Student: The target is large ribosomal subunit protein eL38 from Saccharomycetales: MAREITDIKQFVELARRSDVKTATIKTHTISKSNGKKVNQTKFKVRGTKYLYTLIVNDEGKAKKLVQALPPTLKVTQV

The starting antibody Fv, numbered sequentially along its heavy (HC) and light (LC) chains, is: VH: EVQLVESGGGLVQPGGSLRLSCAASEFTPHFIEYSWVRQAPGKGLEWVSVISSSGSTDYADSVKGRFTISRDSSKNTLYLQMNSLRAEDTAVYYCARFNIIKQRTYWGQGTLVTVSS VL: DIQMTQPPSPLFASVGDRVTITCRASQSISSFLAWYQQKPGKAPKLLIYKASSLQSGVPSRFSGSGSETEFTLTISSLQPDDFATYYCQQFFSDPWTFGQGTKVEIK

Tutor: All structures and binding effects here are computed predictions, not measurements.

Student: Does HC H30S with LC W96L strengthen or weaken the complex?

Tutor: It is predicted to weaken it. HC His30 rests against target Thr27 and Asn39, while LC Trp96 has no steady contact. Serine may be too small to replace the ring, but this candidate cannot be placed reliably, and either swap could be responsible.

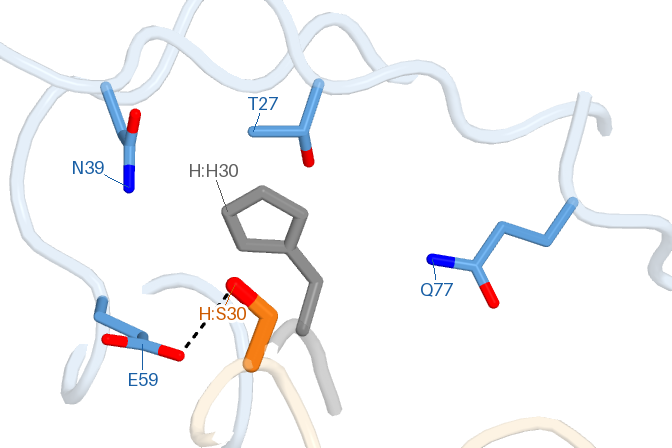
HC H30S, old side chain gray and new orange, with target Thr27 and Asn39 in blue. Throughout, dashed lines are the polar contacts of just the one model drawn; a bond that most other predictions lack is treated as absent in the text.

Student: Is LC F32N a gain, a loss or neutral?

Tutor: About neutral, as modelled, so it is not kept. Like phenylalanine, asparagine at this CDR-L1 position touches target Gln67, and its amide adds a hydrogen bond to that residue's backbone. LC Asp94 also gains a salt bridge to target Lys63, without net benefit.

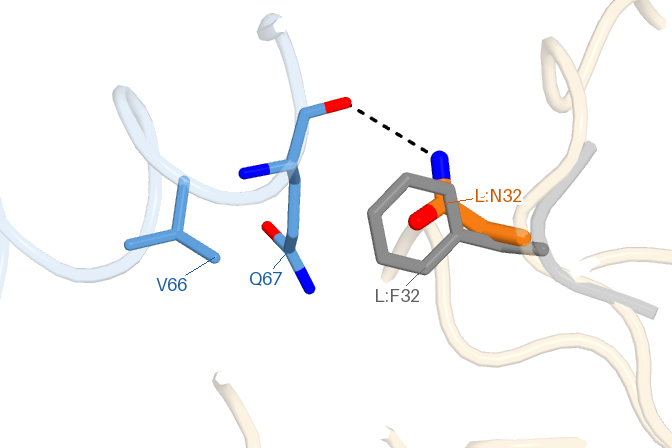
LC F32N with target Val66 and Gln67.

Student: What is the net effect of HC I101T?

Tutor: A predicted loss in binding. In CDR-H3, HC Ile101 meets a largely hydrophobic patch of target Ile25, Val66, Val75 and Gln77. The new contacts are uncertain, but smaller, polar threonine probably covers it less well.

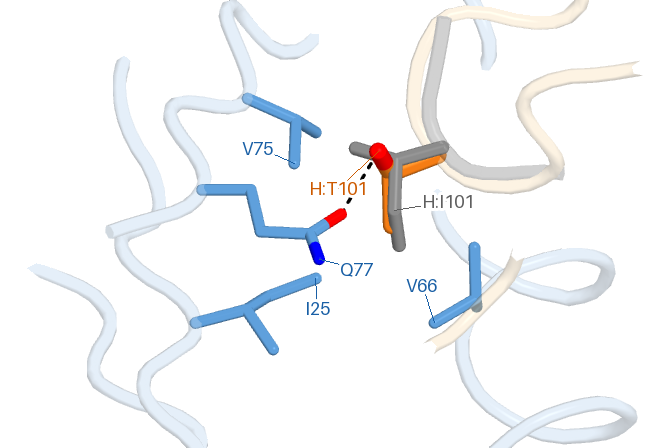
HC I101T with target Ile25, Val66, Val75 and Gln77.

Student: Does HC I101Y enhance binding?

Tutor: No, it reduces predicted binding, and the binder's placement is unclear. With threonine and tyrosine both losing, the patch seems to prefer isoleucine's nonpolar character and moderate size.

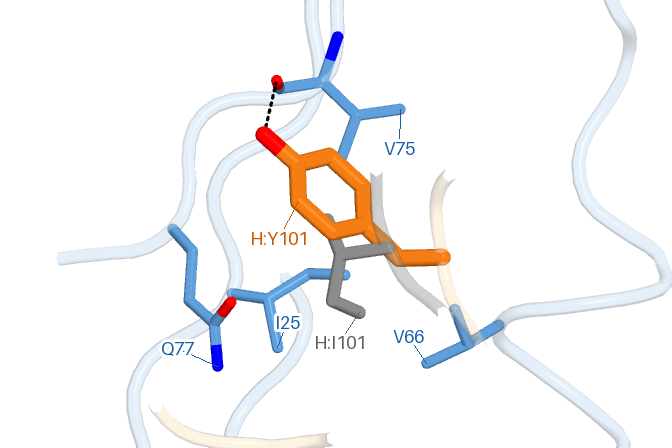
HC I101Y with target Ile25, Val66, Val75 and Gln77.

Student: What happens to affinity with HC P29N/F31L/S54D and LC S93N?

Tutor: Predicted affinity rises sharply, and this becomes the working design. In CDR-H1, HC Phe31 lies against target Ile25, Thr41, Ala62 and Val66; leucine instead meets Ala62 and Lys63, with a backbone hydrogen bond to Glu59. HC Asp54 sits against target Glu59, which serine only grazes. HC His30 adds contacts with target Gln40 and Glu59 and a hydrogen bond to Thr41. The other two positions have no steady contact before or after. Smaller leucine may let the loop settle better, though no swap is isolated.

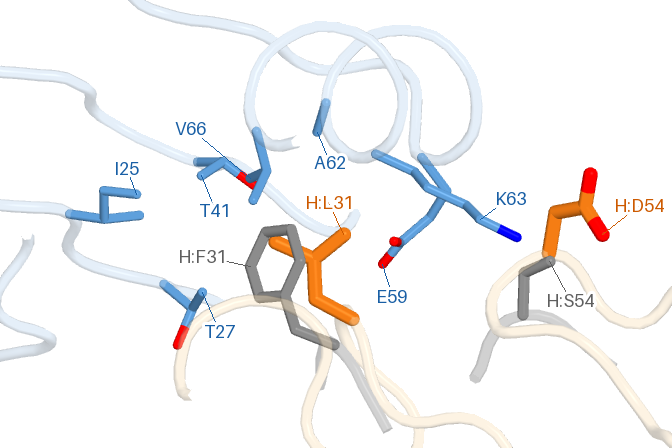
HC F31L/S54D with target Thr41, Glu59, Ala62 and Lys63.

Student: If HC L31F/K102L were the only difference, would binding stay the same?

Tutor: No, it is expected to drop steeply. The swaps replace HC Leu31, beside target Ala62 and Lys63, and HC Lys102, against target Gln77. No dependable arrangement emerges, but the restored ring may disturb the loop's new fit.

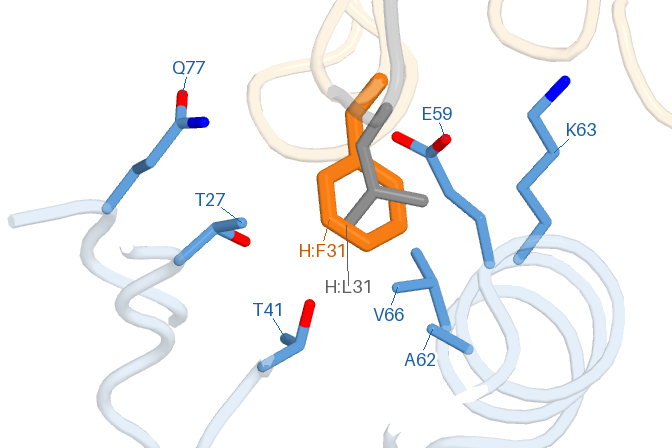
HC L31F with target Glu59, Ala62 and Lys63.

Student: Does HC D54R/I100H with LC F32V/F92Y strengthen or weaken the complex?

Tutor: It greatly weakens the modelled complex. In the working design, HC Asp54 touches target Glu59, HC Ile100 meets target Lys63 and Val66, and both LC phenylalanines contact target Gln67. Polar histidine may suit the target's Val66 poorly, but the new geometry is unresolved and the effects cannot be separated.

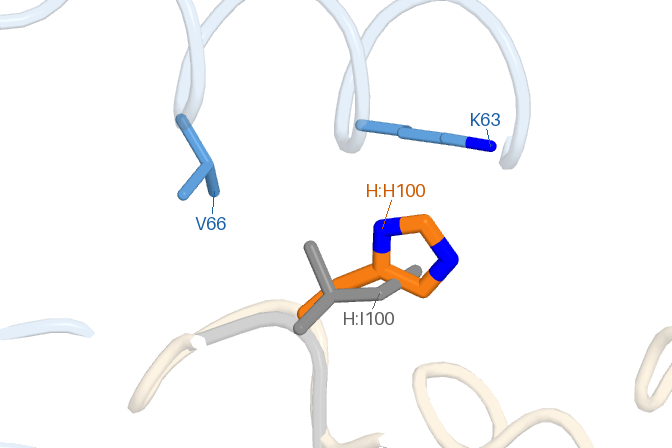
HC I100H, overlaid on the earlier pose, with target Lys63 and Val66.

Student: How would you label HC L31W/S53Y: gain, loss or neutral?

Tutor: A large predicted loss. HC Leu31 fits against target Ala62 and Lys63, and HC Ser53 just brushes target Glu59. Two bulky aromatics may crowd this helix, although their placement is uncertain.

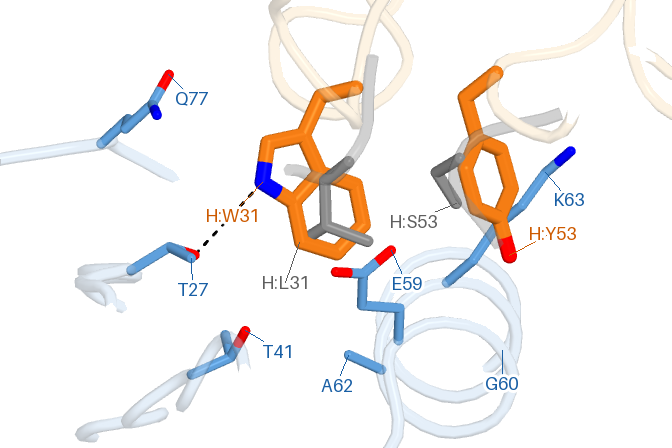
HC L31W/S53Y with target Glu59, Ala62 and Lys63.

Student: What is the net effect of LC S30T/S31G/F32Y/F92I?

Tutor: A large loss in computed binding. Both LC serines only skim target Pro71, whereas LC Phe32 meets target Val66 and Gln67, and LC Phe92 contacts that glutamine and makes a backbone hydrogen bond to it. Changing the rings is the likelier cause, but no reliable structure confirms it.

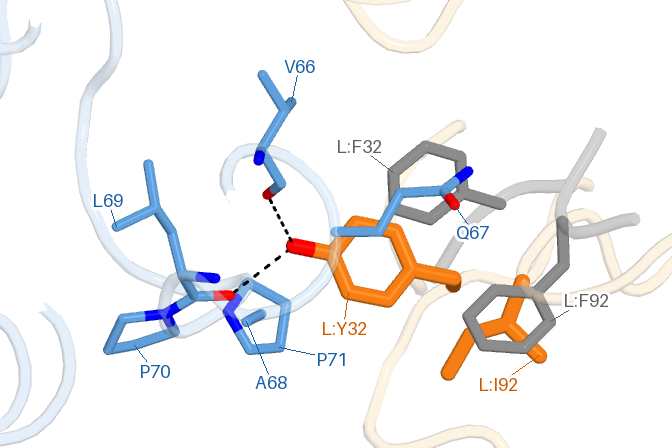
LC F32Y/F92I with target Val66, Gln67 and Pro71.

Student: Does HC Q103K enhance binding?

Tutor: Yes, predicted binding improves, and the swap joins the working design. It adds positive charge to CDR-H3, but neither residue steadily touches the target, so contacts do not explain the gain.

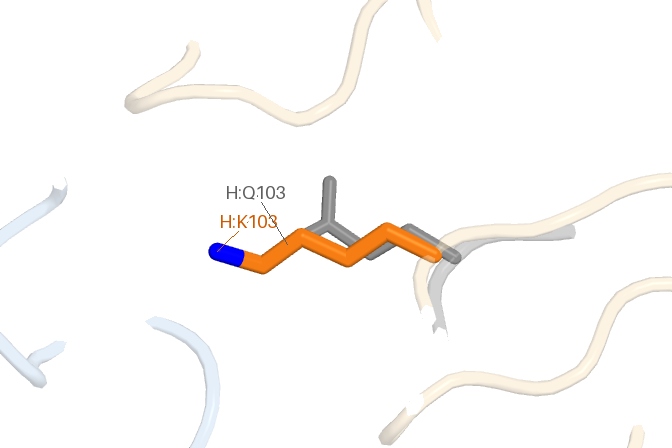
HC Q103K, with no target residue close enough to draw.

Student: What happens to affinity with HC T28S/D58Y?

Tutor: Modelled affinity rises, and both swaps are kept. Neither position, in CDR-H1 and CDR-H2 respectively, holds a target contact before or after. HC His30 gains contact with target His28 and gives up its hydrogen bond and packing with Glu59, so the benefit may be indirect.

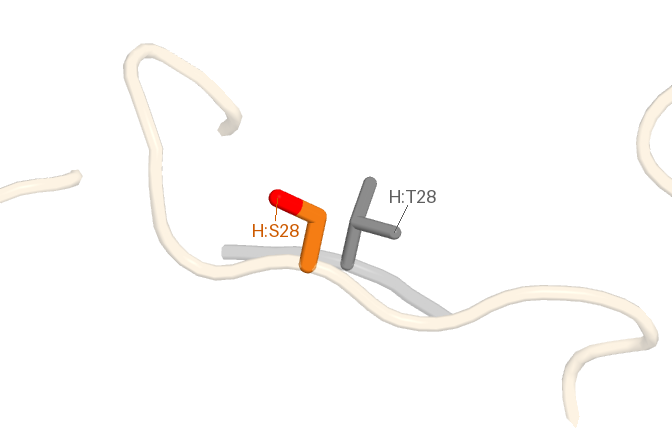
HC T28S, with no target residue close enough to draw.

Student: With only HC S52Y/S53P/D54E/I100V changed, would binding stay the same?

Tutor: No, it is predicted to fall sharply. In CDR-H2, HC Ser52 and Ser53 now hydrogen-bond to target Lys63 and Glu59 respectively, while HC Asp54 and Ile100 lean on the same helix. The candidate has no clear binding mode; losing both small hydroxyl side chains plausibly contributes.

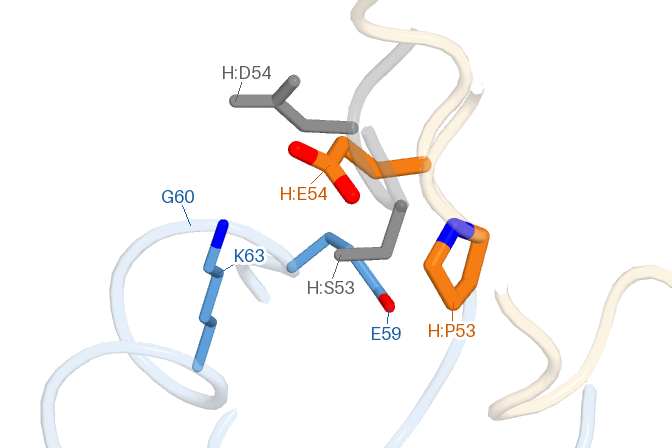
HC S53P/D54E, overlaid on the earlier pose, with target Glu59, Gly60 and Lys63.

Student: Does LC D94M strengthen or weaken the complex?

Tutor: It weakens the predicted complex greatly. LC Asp94 in CDR-L3 forms a salt bridge with target Lys63, while uncharged methionine finds no steady partner. LC Phe92 also loses its backbone hydrogen bond to target Gln67. New hydrogen bonds from HC His30 to target Glu59 and from LC Lys50 to target Gln67's backbone do not compensate, suggesting the charge pair matters.

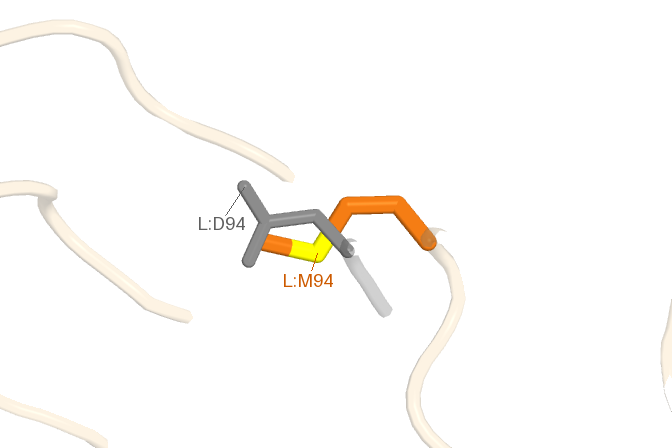
LC D94M, with the old binder overlaid on the new pose and no target residue close enough to draw.

Student: Is LC F32L a gain, a loss or neutral?

Tutor: A predicted loss. LC Phe32 rests on target Gln67, and leucine fails to hold that contact. Asparagine keeps it and breaks even in the earlier candidate, so engaging the glutamine seems more important than being hydrophobic.

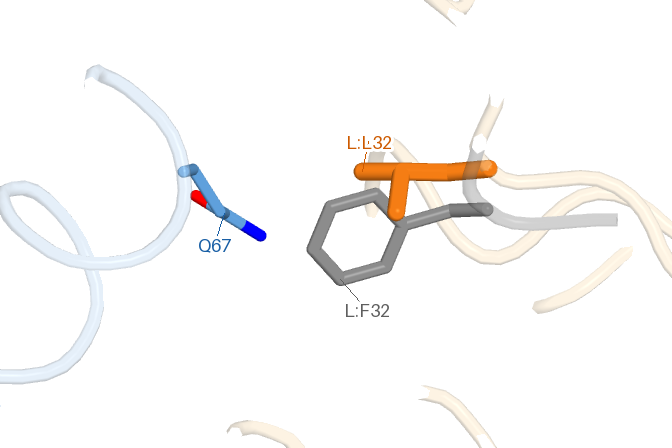
LC F32L with target Gln67.

Student: What is the net effect of HC H30F/E33K?

Tutor: A large loss in expected binding. HC His30 touches target Thr27, His28, Asn39 and Gln40 and hydrogen-bonds to Thr41, while HC Glu33 forms a salt bridge with target Lys63. The new arrangement is uncertain, but phenylalanine's ring cannot make that hydrogen bond, and the two lysines probably repel.

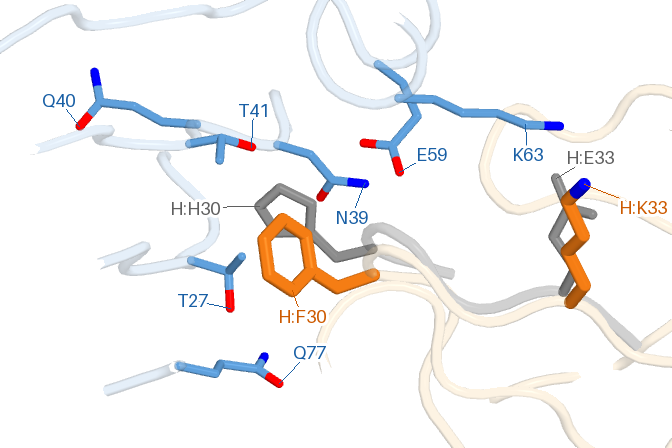
HC H30F/E33K, overlaid on the earlier pose, with target Thr27, Asn39, Thr41 and Lys63.

Student: Does HC H30F/L31F/I32N/K102I enhance binding?

Tutor: No, it strongly reduces predicted binding. It replaces HC His30 on the target's strands, HC Leu31 on its helix and HC Lys102 at its Gln77; HC Ile32 has no steady contact. Adjacent phenylalanines may fit poorly, but without a trustworthy structure the cause stays open.

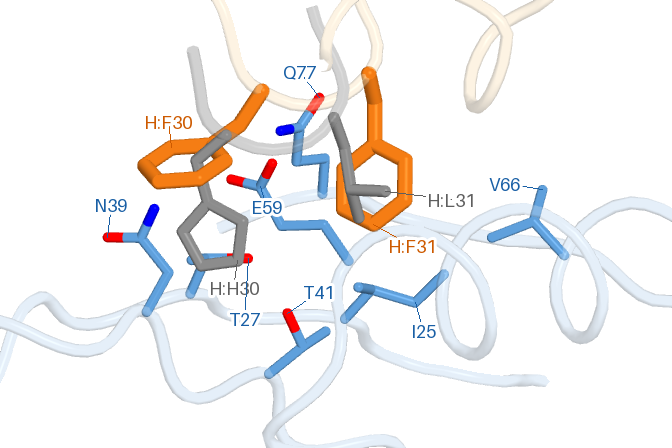
HC H30F/L31F with target Thr27, Asn39, Thr41 and Glu59.

Student: What happens to affinity with HC S53T/I101L and LC S30L/F32L?

Tutor: Computed affinity falls steeply. Beforehand, HC Ser53 hydrogen-bonds to target Glu59, HC Ile101 meets target Ile25 and Gln77, and LC Ser30 grazes target Pro71. The new contacts are unclear. LC F32L already loses target Gln67 on its own, so we cannot assume the other swaps are each harmful.

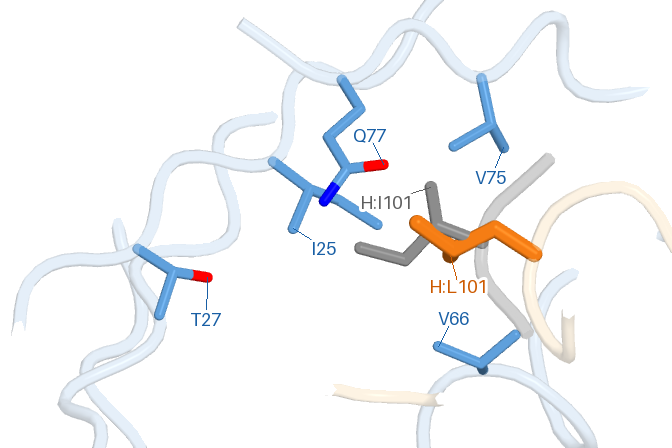
HC I101L with target Ile25, Val66, Val75 and Gln77.

Student: Which design comes out best overall?

Tutor: The one carrying HC T28S/P29N/F31L/S54D/D58Y/Q103K and LC S93N. It is predicted to bind far better than the start, with moderate confidence in its interface: VH: EVQLVESGGGLVQPGGSLRLSCAASEFSNHLIEYSWVRQAPGKGLEWVSVISSDGSTYYADSVKGRFTISRDSSKNTLYLQMNSLRAEDTAVYYCARFNIIKKRTYWGQGTLVTVSS VL: DIQMTQPPSPLFASVGDRVTITCRASQSISSFLAWYQQKPGKAPKLLIYKASSLQSGVPSRFSGSGSETEFTLTISSLQPDDFATYYCQQFFNDPWTFGQGTKVEIK

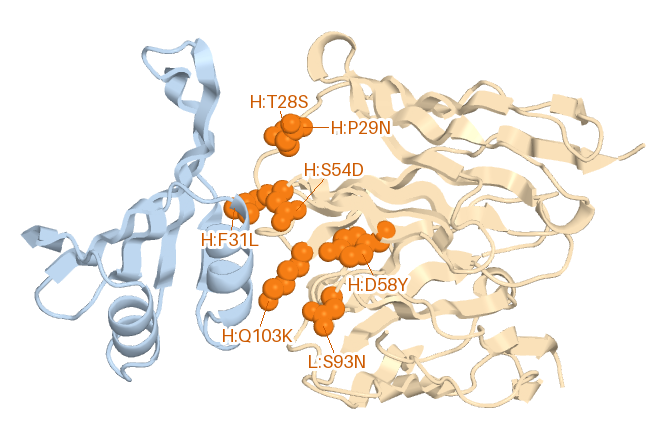
The final complex, target pale blue and binder pale orange, with side chains that differ from the start as orange spheres.

Student: So what does this target want from a binder?

Tutor: The predictions favor acidic partners for target Lys63: LC Asp94, supported by a single swap, and probably HC Glu33. They favor isoleucine at HC 101, against target Ile25 and Gln77, and a side chain at LC 32 that engages target Gln67, as phenylalanine or asparagine does.

Less certainly, because those swaps come in groups, they favor HC His30 as a polar ring on the target's strands and, along its helix, aliphatic HC Leu31 and Ile100, small hydrogen-bonding HC Ser52 and Ser53, and LC Phe92. They argue against removing or reversing negative charge near target Lys63, bulky aromatics at HC 31, threonine or tyrosine at HC 101, and leucine at LC 32.